# A minibinder against phosphopantetheine adenylyltransferase

Target sequence: MKPKYHRVAVGGTFDILHEGHKLLLKKCFEVGGEVVIGITSDKLARFKAHYVPPLKDRIKTLQNFLQSIGVSDRAQIVVLEDPYGPTISDKDISAIVVSEETLPRALEINRIRRSRGLPPLDVIVVSLVKDSDLRPLSAAKIRRGEHAWRSFISD

Starting binder: MSLAEFVEELSEMEAKSKDDLLMMLDAFMAIFNVSLEDLSSKKPKEVEANGRKYKVRVAKKKDGSKRIVAFNEKGEPVGQVKIPAKFAKLYDF

Backbone model:
Amino acid sequence: MKPKYHRVAVGGTFDILHEGHKLLLKKCFEVGGEVVIGITSDKLARFKAHYVPPLKDRIKTLQNFLQSIGVSDRAQIVVLEDPYGPTISDKDISAIVVSEETLPRALEINRIRRSRGLPPLDVIVVSLVKDSDLRPLSAAKIRRGEHAWRSFISD
Amino acid sequence: MSLAEFVEELSEMEAKSKDDLLMMLDAFMAIFNVSLEDLSSKKPKEVEANGRKYKVRVAKKKDGSKRIVAFNEKGEPVGQVKIPAKFAKLYDF
């Protein structure tokens, strides 16, 4: 069966390759022929609220996983020095796989791509939170605080 | 932030521009696994996203505005995109 997309993007810090990261990566290789995996540099990772292992160790862990599922020859690992990487410039990337956490970034990527005359990416959402049922809209008044995605969208 | 919280924020947004609306539509379509072609259908679209089933339909308001609404299996609205009247003609649904 031919993959739906020739090149698919996924991005992250991949600090600990937990089951959520593995689910995202498996989805990428399910829908994409080639996968561009953006991994945040140590410099960019310093803005995280928690300890992040050195880039070298994170890449090694990622490579070992990719090997274990037989997709290493279809993966391109790219170190991200900015939040967008090749997604705002590469014409051959046609989809991005995101979680709840990275969905706002993908929407911003598409705004930038459109401003540059590039086709927007198809955004493929994989929910990583168990029991993440959507709530009836009437319940929205009890939700907490500002969400980061407003800042990404409202520019 | 949970997907539920994200969808709630999306559902309350007021598009200030065509670009805002497009971004809001992109988000909705990605979350609910629905296309513009699906929305152009006269019938509600049954979709499956992240292991859950929804019905998606377009509601047209008296003032010329529209809403794209996703309903859960209980028939409760769980997500929407508000389309102001001034942008409603941009789309064929």
């Amino acid at each position: 069966m031919k993959p739906k997309y020739h090149r698919v993007a996924v991005g992250g810090t991949f600090d600990i390759l937990h089951e959520g990261h593995k689910l995202l990566l498996k989805k990428c290789f399910e829908v994409g022929g080639e996968v561009v995996i953006g991994i945040t540099s140590d410099k960019l990772a310093r803005f995280k609220a928690h300890y992040v292992p050195p880039l070298k160790d994170r890449i090694k862990t990622l490579q070992n996983f990719l090997q274990s599922i037989g997709v290493s020859d279809r993966a391109q690992i790219v170190v991200l020095e900015d939040p967008y990487g090749p997604t705002i410039s590469d014409k051959d990337i046609s989809a991005i796989v995101v979680s709840e956490e990275t969905l706002p970034r993908a929407l911003e990527i598409n705004r930038i791509r459109r401003s540059r005359g590039l086709p927007p990416l198809d955004v493929i959402v994989v929910s990583l939170v168990k029991d993440s049922d959507l709530r009836p809209l009437s319940a929205a008044k009890i939700r907490r605080g500002e969400h980061a995605w407003r800042s990404f969208i409202s520019d | 932030m949970s997907l539920a919280e994200f969808v709630e924020e999306l559902s309350e947004m007021e598009a200030k521009s065509k670009d805002d609306l497009l971004m809001m539509l992109d988000a909705f379509m990605a979350i609910f696994n629905v296309s513009l072609e699906d929305l152009s259908s006269k019938k509600p679209k049954e979709v499956e996203a992240n292991g859950r089933k929804y019905k998606v339909r377009v509601a047209k308001k008296k003032d010329g505005s529209k809403r794209i609404v996703a309903f859960n299996e209980k028939g409760e609205p769980v997500g929407q995109v508000k389309i102001p009247a001034k942008f409603a003609k941009l789309y064929d649904f």

The target is phosphopantetheine adenylyltransferase, an enzyme of coenzyme A biosynthesis. The site includes a helical surface bearing E100, L103, L107, N110 and R114, a strand bearing V123 and V125, and a loop stretch from D133 to L137. The 93-residue binder meets it with two helices and several strand and loop residues.

All structures here are predictions, and every effect on binding is computed from them rather than measured. Each variant makes one change to the current lead, the best design so far.

## Strand 4 and helix 2 of the binder

Q: What does V81A, in strand 4, do to the starting design?

A: The variant ranks higher and becomes the current lead. Neither valine nor the smaller alanine keeps steady contact with the target, so the contacts do not explain the gain.

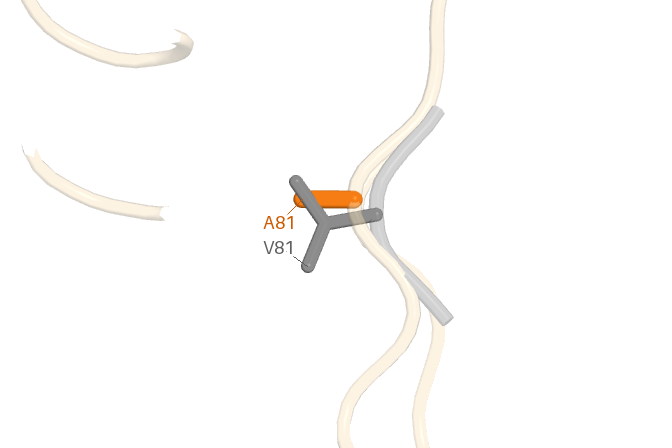
V81A, with no target residue near enough to draw; close-ups show the old side chain in gray, the new in orange and any target residues in blue. Dashes in these pictures mark polar contacts in a single prediction; the discussion ignores those that don't recur across predictions.

Q: How does M29K fare in helix 2?

A: It is predicted to be advantageous and is carried forward. Neither side chain consistently touches the target. Charged lysine generally suits a solvent-facing position better than methionine does, but that explanation is only a guess.

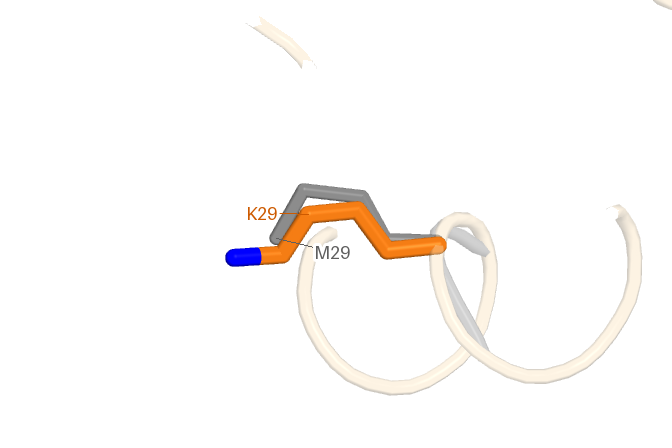
M29K, with no target residue close enough to show.

Q: What if helix 2 takes the change D19W?

A: The variant ranks far lower and is dropped. Aspartate only grazes the target's R111, and with tryptophan the binder cannot be placed reliably. A small acid probably suits the neighborhood of the target's R111 and R114 better than a bulky, uncharged ring.

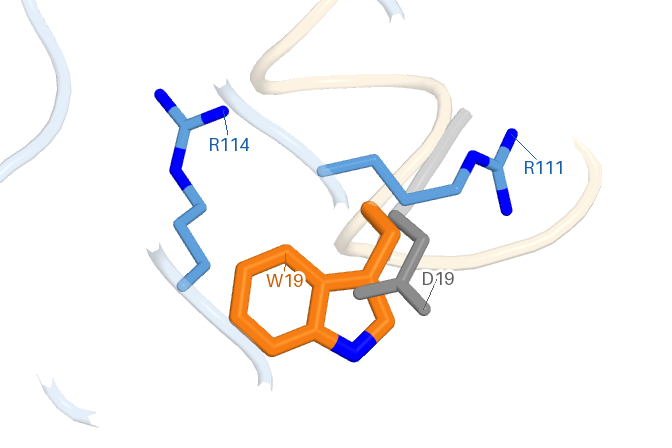
D19W laid onto the earlier design's pose, with target residues R111 and R114.

## The binder's loops

Q: What comes of P77Y, which puts an aromatic ring in a loop?

A: The ranking hardly moves, and the current lead keeps proline. Both residues form a backbone-to-backbone hydrogen bond with the target's L137. Tyrosine also lies against target residues L137, I142 and W149, but the binder's Q80 loses its contact with L137, which may offset the added packing.

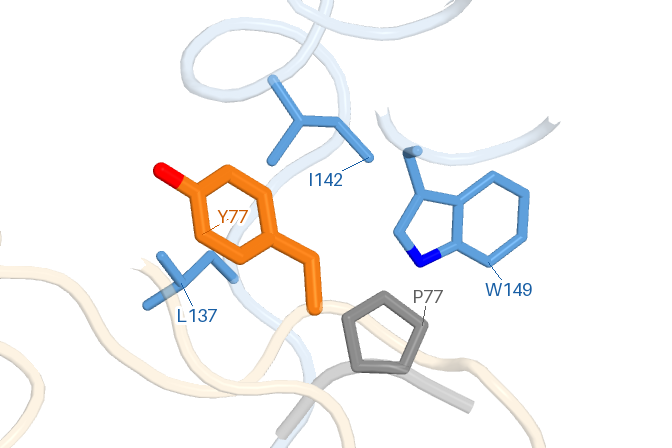
P77Y beside target residues L137, I142 and W149.

Q: And K16Q, in another loop?

A: It is predicted to be tolerated, without gain, so lysine stays. Lysine forms a salt bridge with the target's E146 but also sits near the target's positive R150, whereas neutral glutamine has no steady partner. Losing an attraction and a repulsion together may roughly balance out.

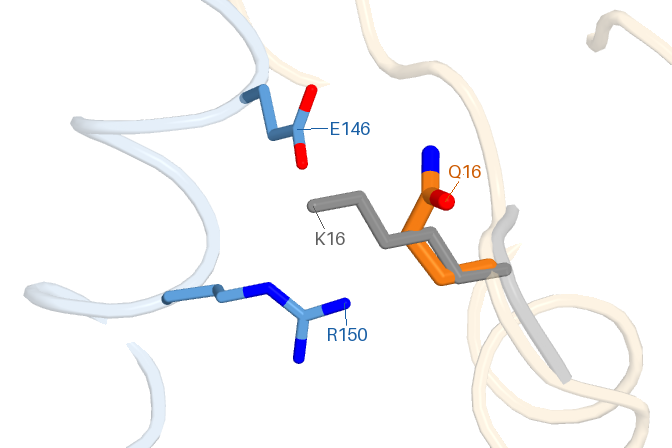
K16Q with target residues E146 and R150.

## Along the binder's two helices

Q: How does the complex respond to F32I in helix 2?

A: The change is predicted to destabilize it greatly and is discarded. Phenylalanine rests against the target's L134, while the isoleucine variant has no dependable modelled arrangement. Both residues are hydrophobic, so the ring's reach and shape probably matter.

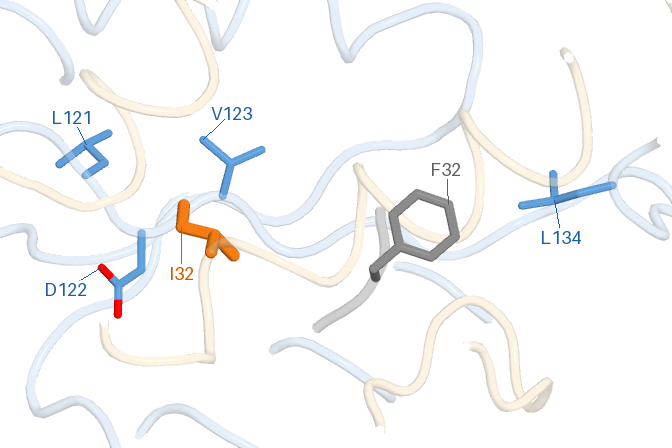
F32I laid onto the earlier design's pose, with target residues L121, D122, V123 and L134.

Q: What happens when D26E lengthens an acid in helix 2 by one carbon?

A: The variant ranks lower, and aspartate stays. Either acid hydrogen-bonds to the target's N110 and forms a salt bridge with its R114. Glutamate adds packing against N110, and the binder's D19 gains contact with the target's R111 and a salt bridge to R114. These additions do not explain the decline, though the longer side chain may fit less comfortably.

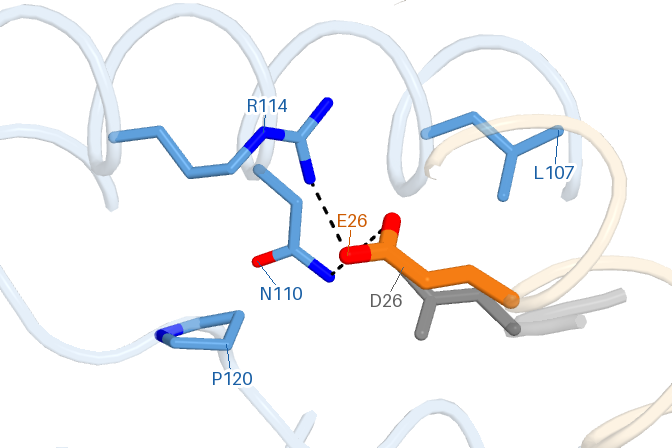
D26E among target residues L107, N110, R114 and P120.

Q: What about A27L, one residue along?

A: It is predicted to stabilize the complex and joins the current lead. Alanine touches only the target's L107, while leucine reaches L103 as well. The binder's I31 loses contact with L103, but its L3 gains the target's V125, and its F6 gains E100 and P104. The larger nonpolar side chain plausibly fills this hydrophobic patch more completely.

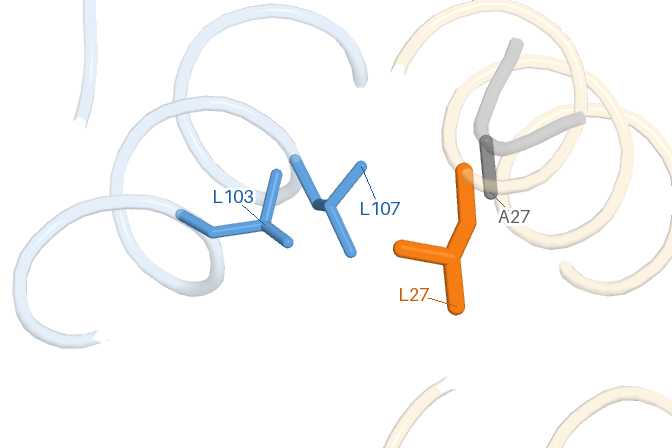
A27L with target residues L103 and L107.

Q: Where does L22E, also in helix 2, leave the design?

A: It ranks far lower, so leucine remains. Leucine lies against the target's R114, and glutamate keeps that contact while adding a salt bridge. The contacts alone do not account for the loss. Perhaps nonpolar cover for arginine's long side chain is worth more than another acid near the binder's D19 and D26.

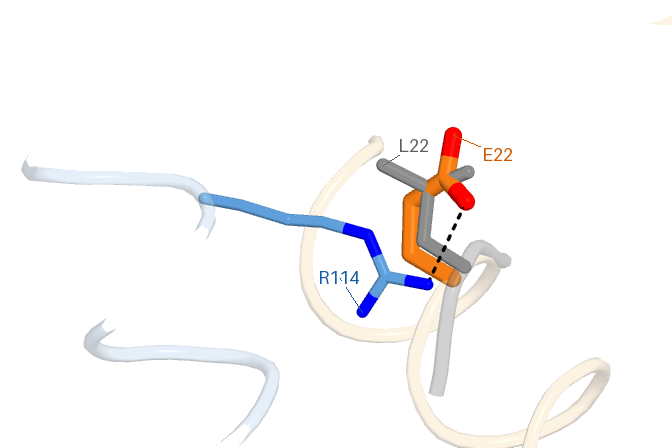
L22E beside target residue R114.

Q: In helix 1, what is the effect of L3Y?

A: It is predicted to be severely damaging and is not kept. Leucine nestles against target residues E100, V125 and S127. Tyrosine retains V125 and reaches the target's L134 but gives up the other two, suggesting that its rigid ring fits this space poorly.

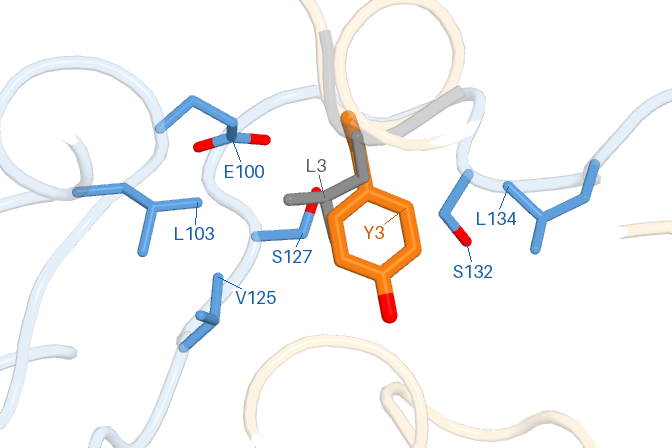
L3Y with target residues E100, L103, V125, S127, S132 and L134.

Q: Back in helix 2, how does D26H compare?

A: This variant ranks far lower and is set aside. Aspartate engages the target's N110 and R114, but with histidine the binder's placement becomes uncertain. Histidine is bulkier and lacks the negative charge. Taken with D26E, this suggests that both charge and short length matter here.

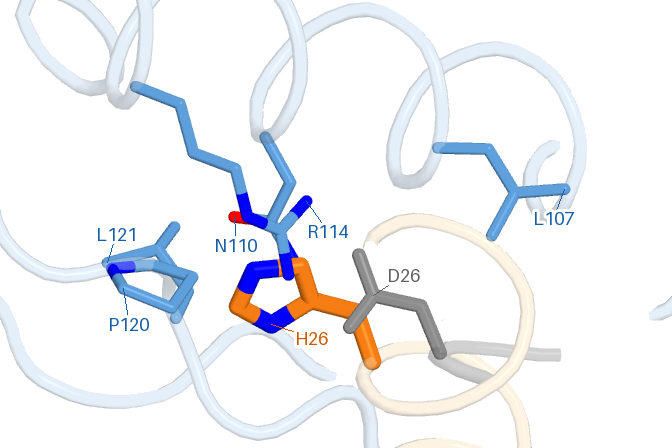
D26H laid onto the earlier design's pose, with target residues L107, N110, R114, P120 and L121.

Q: What follows from L27M, next door?

A: The ranking is essentially unchanged, and leucine is retained. Methionine keeps the contact with the target's L107 but loses L103, which the binder's I31 touches again. The binder's P77 also picks up the target's I142. Either sizable nonpolar residue seems to serve, perhaps because a neighbor can cover L103.

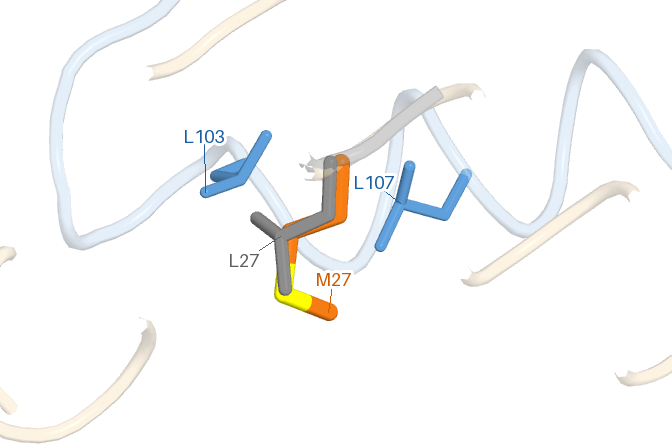
L27M with target residues L103 and L107.

## The binder's strands and helix 2

Q: What does Q80V do in strand 4?

A: It is predicted to be tolerated but brings no advantage, so glutamine stays. Glutamine leans on the target's L137, which the shorter valine only brushes. That packing apparently contributes little.

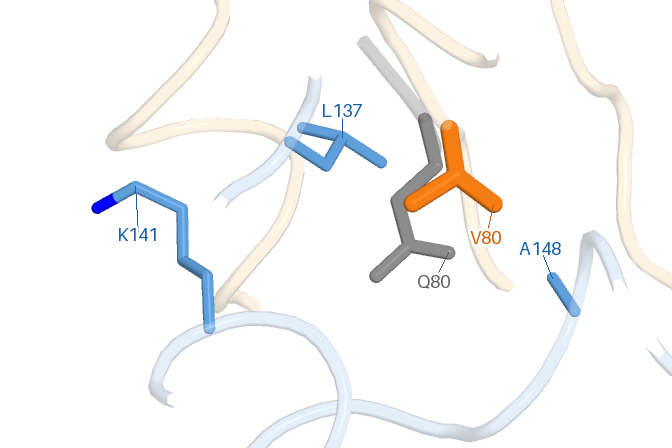
Q80V with target residues L137, K141 and A148.

Q: How does R57K, in strand 2, turn out?

A: It ranks about level with the current lead and is not adopted. Arginine has no lasting target contact, while lysine hydrogen-bonds to the backbone of the target's F152. Such a bond may do little more than replace one with water.

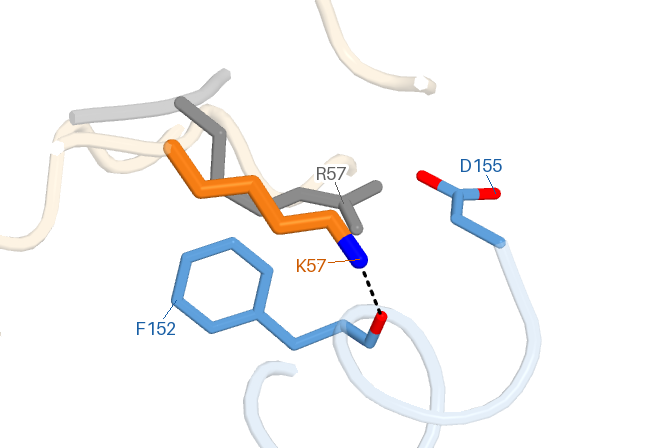
R57K with target residues F152 and D155.

Q: And the same exchange elsewhere in strand 2, R52K?

A: The change is predicted to be neutral, and arginine is kept. Both residues form a salt bridge with the target's D133, so either positive group appears adequate.

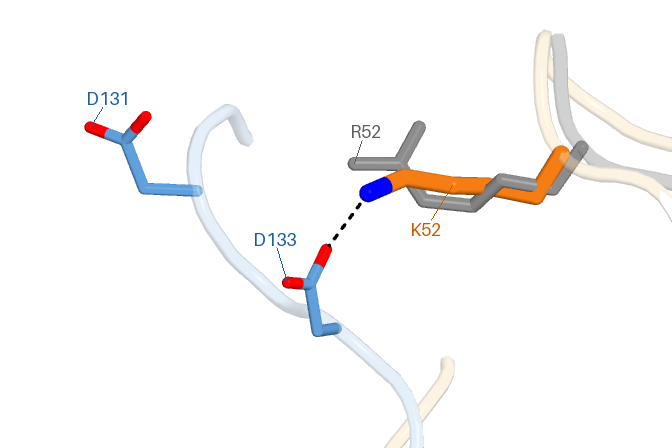
R52K with target residues D131 and D133.

Q: What happens when A30G removes a methyl group from helix 2?

A: The change is predicted to destabilize the complex sharply and is rejected. Alanine sits against the target's V123, whereas glycine only skims V123 and I124. The binder shifts, and its L3 loses the target's E100 and V125. The methyl group may help seat the helix, and glycine's flexibility may also weaken the helix itself.

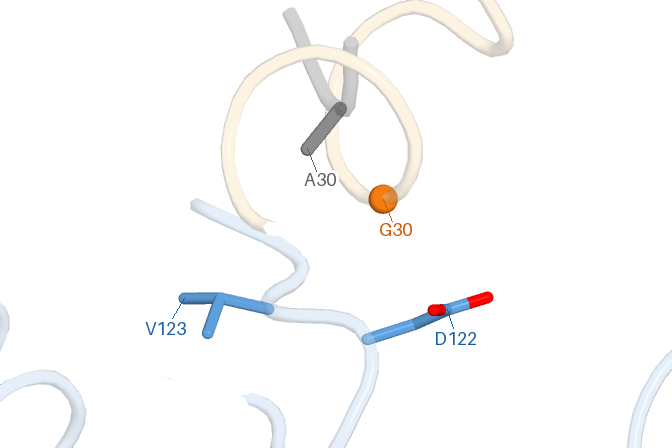
A30G, with the old binder laid onto the new pose beside target residues D122 and V123.

## The interface as a whole

The best design carries V81A, M29K and A27L, and it ranks far higher than the start, with a confidently predicted interface.

Final binder: MSLAEFVEELSEMEAKSKDDLLMMLDLFKAIFNVSLEDLSSKKPKEVEANGRKYKVRVAKKKDGSKRIVAFNEKGEPVGQAKIPAKFAKLYDF

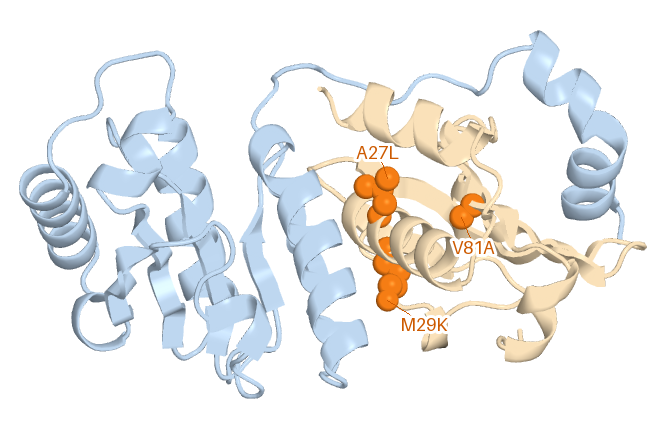
The final complex, with the target in pale blue, the binder in pale orange and side chains that differ from the start as orange spheres.

The predictions favor closely fitted nonpolar side chains on the binder's helices. They prefer leucine at position 3 against the target's E100, V125 and S127, leucine at 22 against its R114, and leucine or methionine at 27 over its L103 and L107 patch. Alanine at binder position 30 suits the target's V123, and phenylalanine at 32 suits its L134, which the binder's A4, V7, Y54 and V78 also surround.

Among polar contacts, the clearest preference is for aspartate at binder position 26, facing the target's N110 and R114. Either arginine or lysine at 52 pairs with the target's D133, and the backbone at 77 bonds to its L137 with either proline or tyrosine. Binder positions 16, 57 and 80 accept the alternatives tried, while K29 and A81 are favored for reasons the contacts do not reveal.

The predictions argue against large rings at binder positions 3 and 19, glutamate at 22, glutamate or histidine at 26, glycine at 30 and isoleucine at 32. On this surface, they appear to reward a side chain's fit more than an extra salt bridge or hydrogen bond.